The target is a putative DsbA family dithiol-disulfide isomerase from Pectinatus.

Target sequence: MAELYGLETQSDINKLEVFFDYTCPYCYRGHKNLIELLADNSMEIIWRPCEAHPWPEEHGTHSDLAIAGMYFIEENDGNLVKYHQLVFAANFAEQKNIADINVLSAIAEQCDVDKNAFKKALQAGKYKELVIAGNKYAWQEKAFSAVPSYARGCHTIGSDNGIMVTRQELAEFMVKDL

Starting binder: MSKEELLEEVEKLIKELKEEGYGNRMIYFMERMFAYLKSKPSSKEEIKALEFLLDFTREILEEARK

The predicted pose of the binder on its target:
């Protein structure tokens, strides 16, 4: 199977790859849309976080540490959907700094993982290469223009021109006979 | 709706969101998108983007008021 620096790639049209950034306002709405749609369509999700504004860009809050946290939650069988919800809400609704490891550790504690292990792994930079690989996969391999964006195997639908993939477009894409 | 009517409505809703005390990062995004779309000549694509921004802002405002 193809790998991109520990990041499994796949071409299975029965799985949905979800490309997103925790600092992207449209991705905040996109996560809500996806969760609502999954209530009606039980589809396996592959989470593909990516940084719209990675270092060294001077553009607000960087999401690299929050994304590293996602990989910890995933590796340790934590509550990943809850982690997504809490990180998005912390950034957009609660005015918290999701680049702050203490903010992220408090979130992780609610997500069925060991808070201290979470903090140590992120301090050690354990997932740094996966964060970089996710960026390359989204922006170079898939060549999306913006997020949220989605793939089913080689088929994609992406946000562009100031408009995110809408709930209706995502719903149609998820059930489309490819 | 005309571009002018869409711009007026979006601006109104952003103001209401600020009054609700919603997070600055969302407000900043909406203001930047609003300014960008306001500065462009009218086109079908721009009108669609403004309509989307209006709908998005309404939904965030509804969430803020829960």
């Amino acid at each position: 199977m193809a790998e991109l620096y520990g990041l499994e790639t796949q071409s299975d049209i029965n799985k949905l790859e979800v490309f997103f950034d925790y600092t992207c306002p449209y991705c905040y709405r996109g996560h809500k849309n996806l969760i609502e749609l999954l209530a009606d369509n039980s589809m396996e999700i592959i989470w593909r976080p990516c940084e719209a504004h990675p270092w060294p860009e001077e553009h607000g809050t960087h999401s690299d540490l929050a994304i590293a946290g996602m990989y910890f939650i995933e590796e340790n069988d934590g509550n990943l959907v809850k982690y997504h919800q809490l990180v998005f809400a912390a950034n957009f609704a609660e005015q918290k700094n999701i680049a702050d490891i203490n903010v992220l550790s408090a979130i992780a504690e609610q997500c069925d993982v060991d808070k201290n292990a979470f903090k140590k792994a992120l301090q050690a930079g354990k997932y740094k290469e996966l964060v970089i690989a996710g960026n390359k996969y989204a922006w170079q391999e898939k060549a999306f223009s913006a997020v949220p964006s989605y793939a089913r195997g080689c088929h994609t639908i992406g946000s562009d021109n100031g408009i995110m993939v809408t709930r209706q477009e995502l719903a149609e894409f998820m059930v489309k006979d490819l | 709706m005309s571009k002018e009517e869409l711009l007026e409505e979006v601006e109104k809703l952003i103001k209401e969101l600020k009054e609700e005390g919603y997070g600055n990062r969302m407000i900043y995004f909406m203001e930047r998108m609003f300014a960008y779309l306001k500065s462009k000549p009218s086109s079908k694509e721009e009108i669609k983007a403004l309509e989307f921004l209006l709908d998005f802002t309404r939904e965030i405002l509804e969430e803020a008021r829960k």

Every structure and outcome here is a model's prediction, and none is a laboratory measurement.

## Mutant 1

Per the model, Y22W, M26I and A49W move binding sharply downward from the starting design, our first reference. Loop residue 22 keeps the target's A93 but loses F92. In helix 2, the shorter, branched I26 no longer reaches the target's P25. In helix 3, W49 trades the target's I163 for packing and a hydrogen bond at G162. The lost hydrophobic contacts may outweigh that gain.

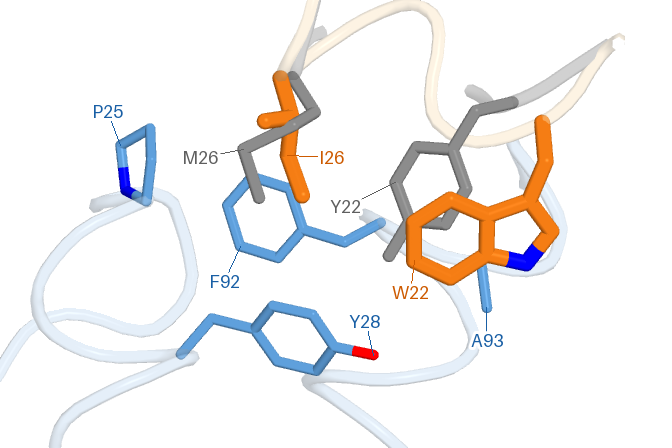
M26I and Y22W beside target P25, Y28, F92 and A93, with old side chains gray, new ones orange and target residues blue. Dashes in these pictures mark polar contacts in a single prediction; the text follows the consensus of the predictions, so the two can differ.

## Mutant 2

From what the model says, N24Q, F29G and E59V likely diminish binding greatly, leaving no reliable pose. Glycine removes the helix 2 ring that rests on the target's P25 and Y26. Valine removes the helix 3 charge that pairs with the target's R29 and K32. Either loss could matter.

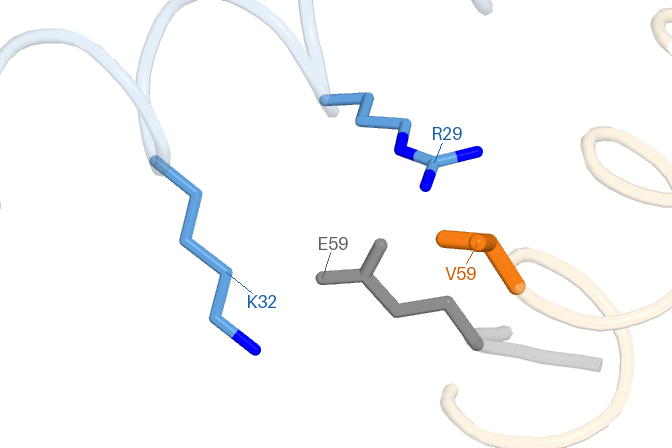
E59V with target R29 and K32.

## Mutant 3

Engineered into the reference, G23L, F29L and F56W are predicted to loosen binding severely, and the model cannot place the binder. Both original phenylalanines lie against the target's P25 and Y26, so shrinking one and enlarging the other may spoil a shared fit.

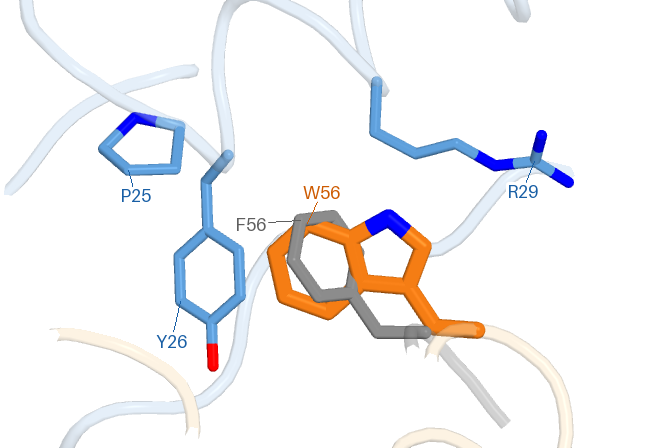
F56W with target P25, Y26 and R29.

## Mutant 4

Y22F, F29W and E63Q yield a binder expected to grip less firmly than the reference. W29 still covers the target's P25 and Y26, but F22 only grazes the target. Neutral Q63, in helix 3, gives up a salt bridge to the target's K32. These losses at either end of the interface plausibly add up.

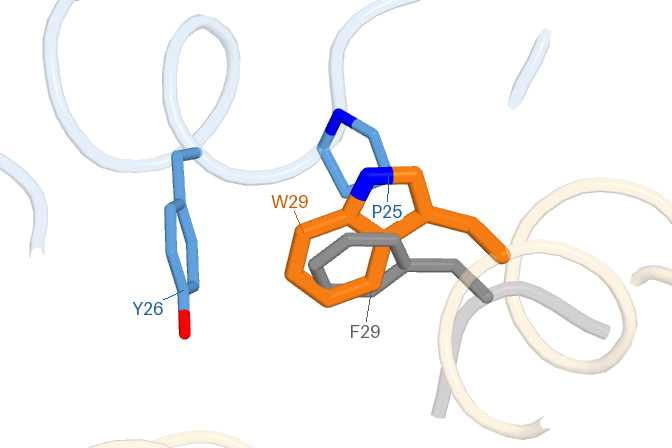
F29W with target P25 and Y26.

## Mutant 5

After G23E, M26E and F29W, modelled binding falls far below the reference, with no settled pose. The binder's M26 had lain against the target's P25, Y28 and F92. The edits put acids there and in the neighboring loop while enlarging the ring at 29, and we cannot separate their effects.

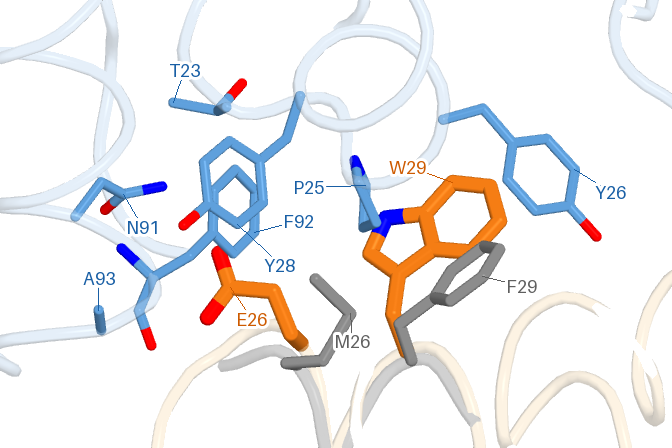
M26E and F29W, overlaid on the earlier pose, near target P25, Y26, Y28 and F92.

## Mutant 6

The model suggests that G23D, R25Y and M26Q greatly weaken binding, and it offers no trustworthy pose. The binder's R25, in helix 2, hydrogen-bonds to the target's T61 and N91 and to the backbone of N91 and K96. Tyrosine probably cannot reproduce that network.

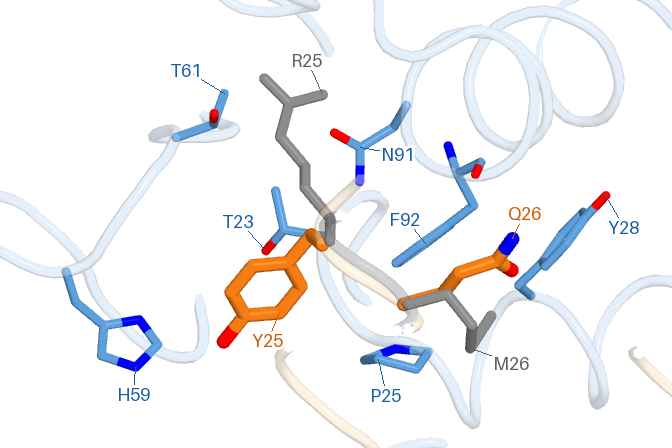
R25Y and M26Q, overlaid on the earlier pose, near target P25, T61, N91 and F92.

## Mutant 7

Built into the reference, R25W, F29Y and E59Q loosen predicted binding drastically, and the placement becomes uncertain. Tryptophan offers bulk but little of arginine's capacity to donate hydrogen bonds. Glutamine at 59 cannot form salt bridges with the target's R29 and K32.

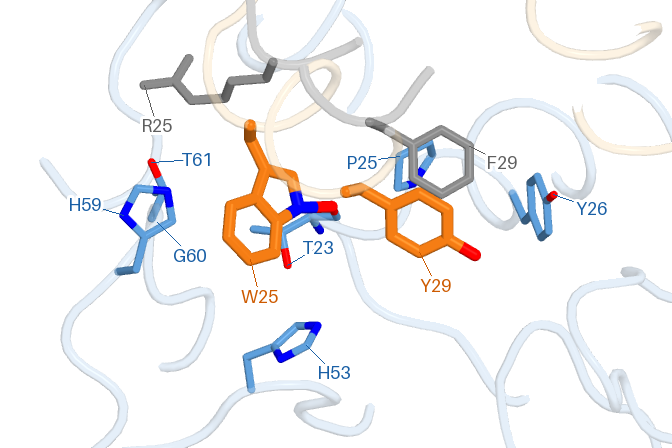
R25W and F29Y near target P25, Y26, H59 and T61.

## Mutant 8

M26E, F29W and E63D give a binder computed to hold far less firmly than the reference. E26 keeps only the target's F92, and the shorter D63 loses K32, while W29 retains its partners. The binder's R25 also loses the target's N91 backbone and its packing on F92, suggesting that the disturbance spreads beyond the edits.

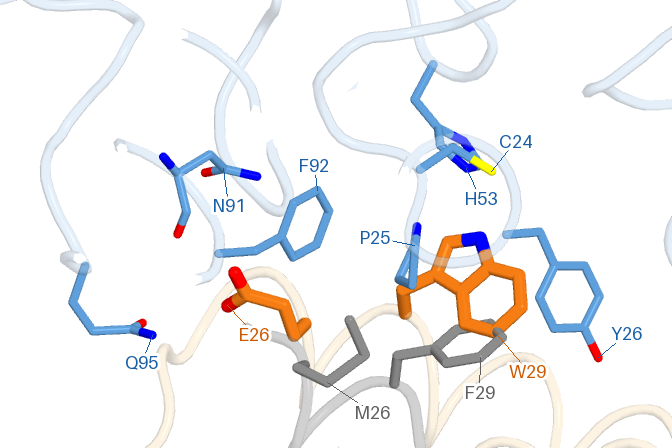
M26E and F29W near target P25, Y26, N91 and F92.

## Mutant 9

Per the model, A49V, L53S and F56Y send binding steeply downward, without a dependable pose. All three sit in helix 3. A49 had touched the target's I163, L53 had brushed Y26, and F56 had covered P25, Y26 and R29. Crowding at 49 or lost hydrophobic support at 53 might contribute.

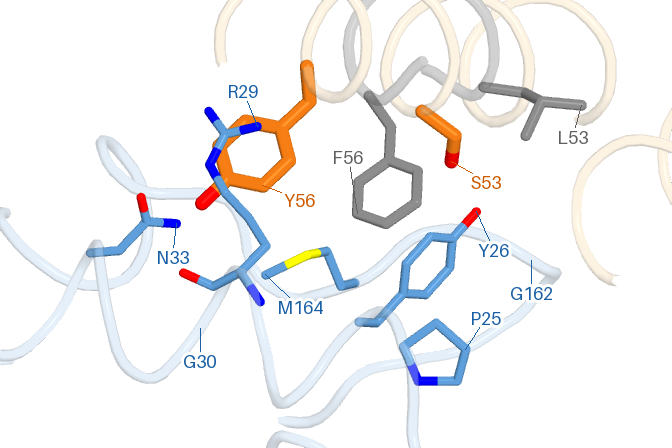
F56Y and L53S, overlaid on the earlier pose, near target P25, Y26, R29 and M164.

## Mutant 10

G23E, F29W and E59D likely diminish binding greatly, according to the model, which finds no convincing pose. Aspartate keeps the charge facing the target's R29 and K32 but shortens its reach. Glycine 23 hardly touches the target, so replacing it may instead strain the binder's loop.

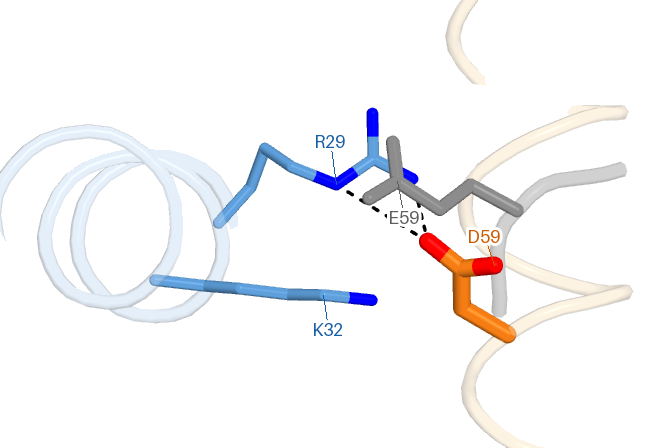
E59D with target R29 and K32.

## Mutant 11

Engineered into the reference, E45R, F56Y and A64V tighten predicted binding. The binder's E45 had no lasting contact. Arginine at this helix 3 position forms a salt bridge with the target's D160, hydrogen-bonds to the N161 backbone and leans on I163. Y56 keeps the old ring's contacts and adds a hydrogen bond to the target's P25 backbone, while V64 stays out of contact.

Since F56Y also appeared in mutant 9, the charge reversal is an attractive explanation, though it is not isolated. All three edits carry forward as the new reference.

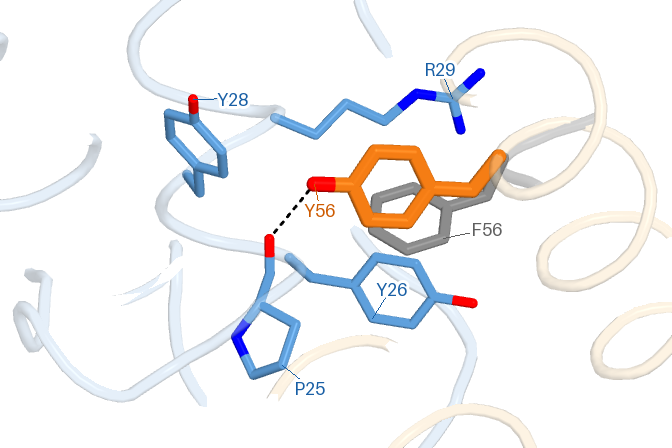
F56Y with target P25, Y26, Y28 and R29.

## Mutant 12

G23E, R25K and Y56R yield a binder expected to grip far less firmly than this reference, with no clear pose. Lysine keeps the charge at 25 but lacks arginine's branched head, which suits the target's N91 and K96 backbone. R56 replaces a packed ring with a positive charge beside the target's R29, inviting repulsion.

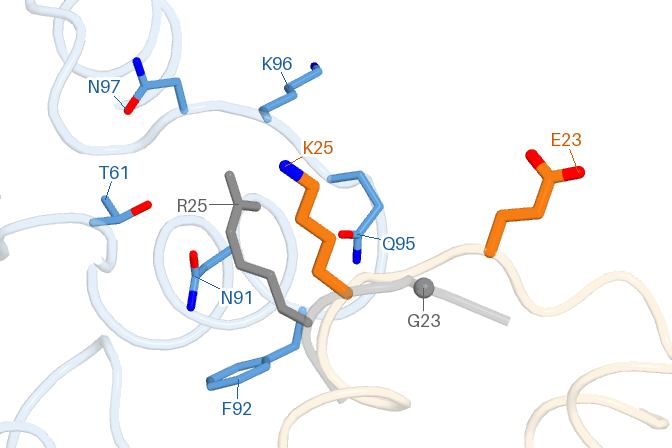
R25K and G23E, overlaid on the earlier pose, near target N91, F92, Q95 and K96.

## Mutant 13

With R25Q, Y28R and A49E, computed binding drops far below the reference, and no pose is credible. Glutamine can donate hydrogen bonds but may be too short for arginine's partners. The binder's Y28 had no stable contact to lose, while E49 brings bulk and charge to where alanine met the target's G162.

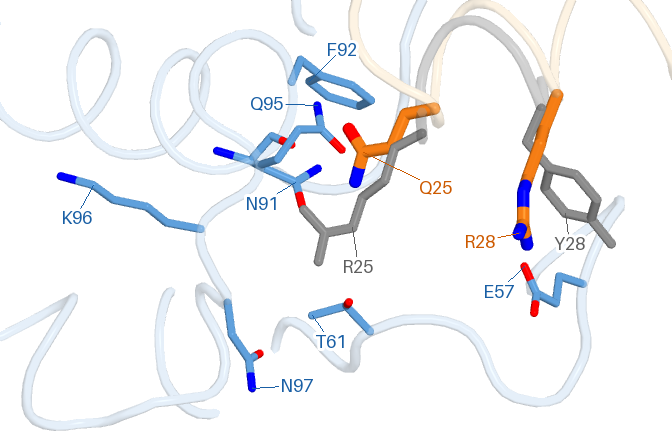
R25Q and Y28R, overlaid on the earlier pose, near target N91, F92, Q95 and K96.

## Mutant 14

From what the model says, R25I, Y28F and Y36H likely cut binding severely, leaving the pose unresolved. The binder's two tyrosines, both in helix 2, made little or no contact. That directs suspicion to isoleucine, whose side chain cannot hydrogen-bond to the target's N91 or K96.

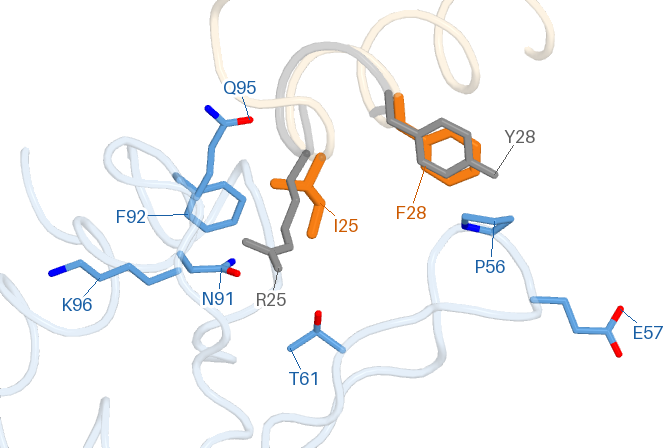
R25I and Y28F near target N91, F92, Q95 and K96.

## Mutant 15

Introduced into the reference, R32E, F52T and E59D are predicted to loosen binding greatly. In helix 3, T52 keeps the target's M164 and gains Y26, but loses I163 and T166. D59 still pairs with the target's R29, although the binder's D55 no longer does. Position 32 makes no lasting contact before or after. These modest changes do not readily explain so large a fall.

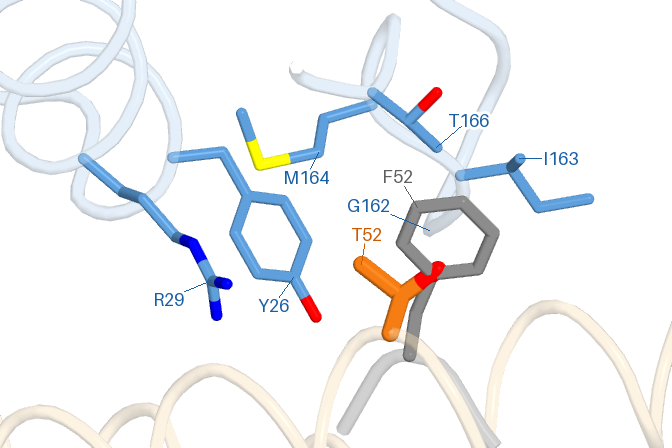
F52T with target Y26, I163, M164 and T166.

## Mutant 16

R25F, R32K and E63D produce a binder modelled to hold far more weakly than the reference, with no assured placement. Phenylalanine has no donors for the target's N91 and K96, and the shorter acid at 63 may fall short of the target's K32.

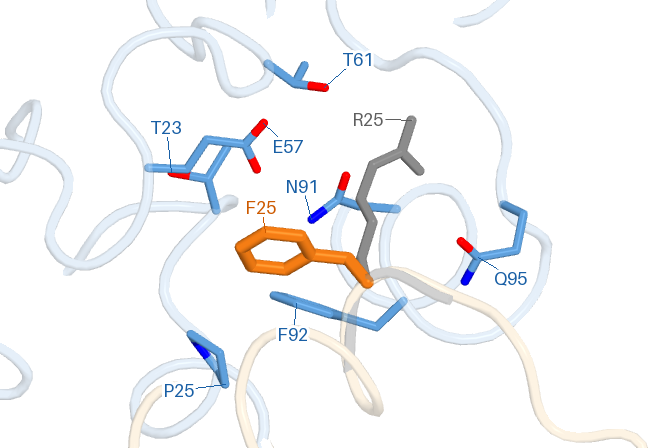
R25F, overlaid on the earlier pose, near target T61, N91, F92 and Q95.

## Mutant 17

Per the model, M26E, I27S and F52T move binding upward from the reference. The pose shifts. E26 lies against the target's Y28 and F92, where methionine had touched P25 and F92. T52 meets the target's Y26, I163 and M164, and S27 stays out of contact. The binder's N24 gains the target's A93, and R25 adds a backbone-to-backbone hydrogen bond with F92, though both lose hydrogen bonds to Q95.

M26E and F52T each appeared in weaker mutants, so the benefit probably depends on their context and the new seating. All three edits join the reference.

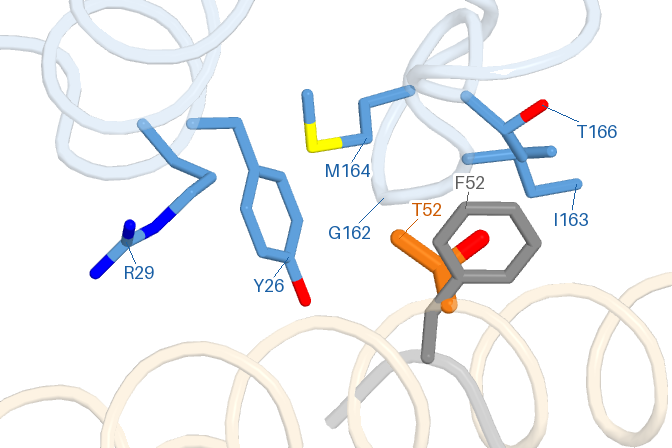
F52T with target Y26, I163, M164 and T166.

## Mutant 18

The model indicates that E11Q, M33Y and A49Q likely diminish binding greatly. Q11, in helix 1, stays away from the target. Y33, in helix 2, newly reaches the target's W55 and G162, and Q49 rests on I163. But the pose shifts, and the binder's R45 loses its hydrogen bond to the target's N161 backbone. The added bulk may push the binder out of its better seating.

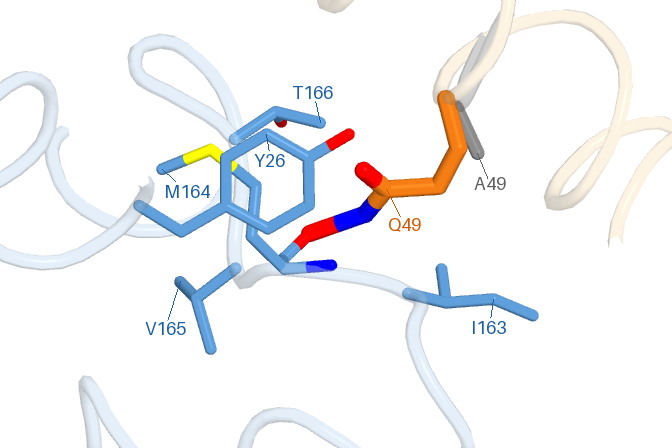
A49Q, with the old binder overlaid on the new pose, near target Y26, I163 and M164.

## What this target wants

The best design is mutant 17, carrying M26E, I27S, E45R, F52T, F56Y and A64V. It has a confidently modelled interface and is predicted to bind far better than the start.

Final binder: MSKEELLEEVEKLIKELKEEGYGNRESYFMERMFAYLKSKPSSKREIKALETLLDYTREILEEVRK

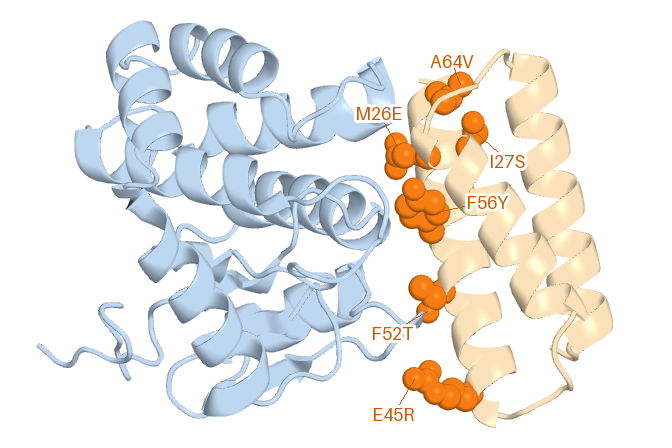
The final complex, with the target pale blue, the binder pale orange and side chains that differ from the start as orange spheres.

The predictions favor arginine at binder position 25, hydrogen-bonding to the target's N91 and K96. Every mutant replacing it, even with lysine, loses a reliable pose. They favor phenylalanine at 29 and tyrosine at 56 over the target's P25 and Y26. They also favor complementary charges: arginine at 45 for the target's D160, and glutamates at 59 and 63 for its R29 and K32. Glutamate at 26, against the target's Y28 and F92, and threonine at 52, against Y26, I163 and M164, are favored only together and alongside S27.

The predictions argue against replacing the binder's G23, enlarging A49, resizing F29, or shortening or neutralizing E59 and E63. Because every mutant combines several edits, these are patterns across designs, and no single edit's effect is established.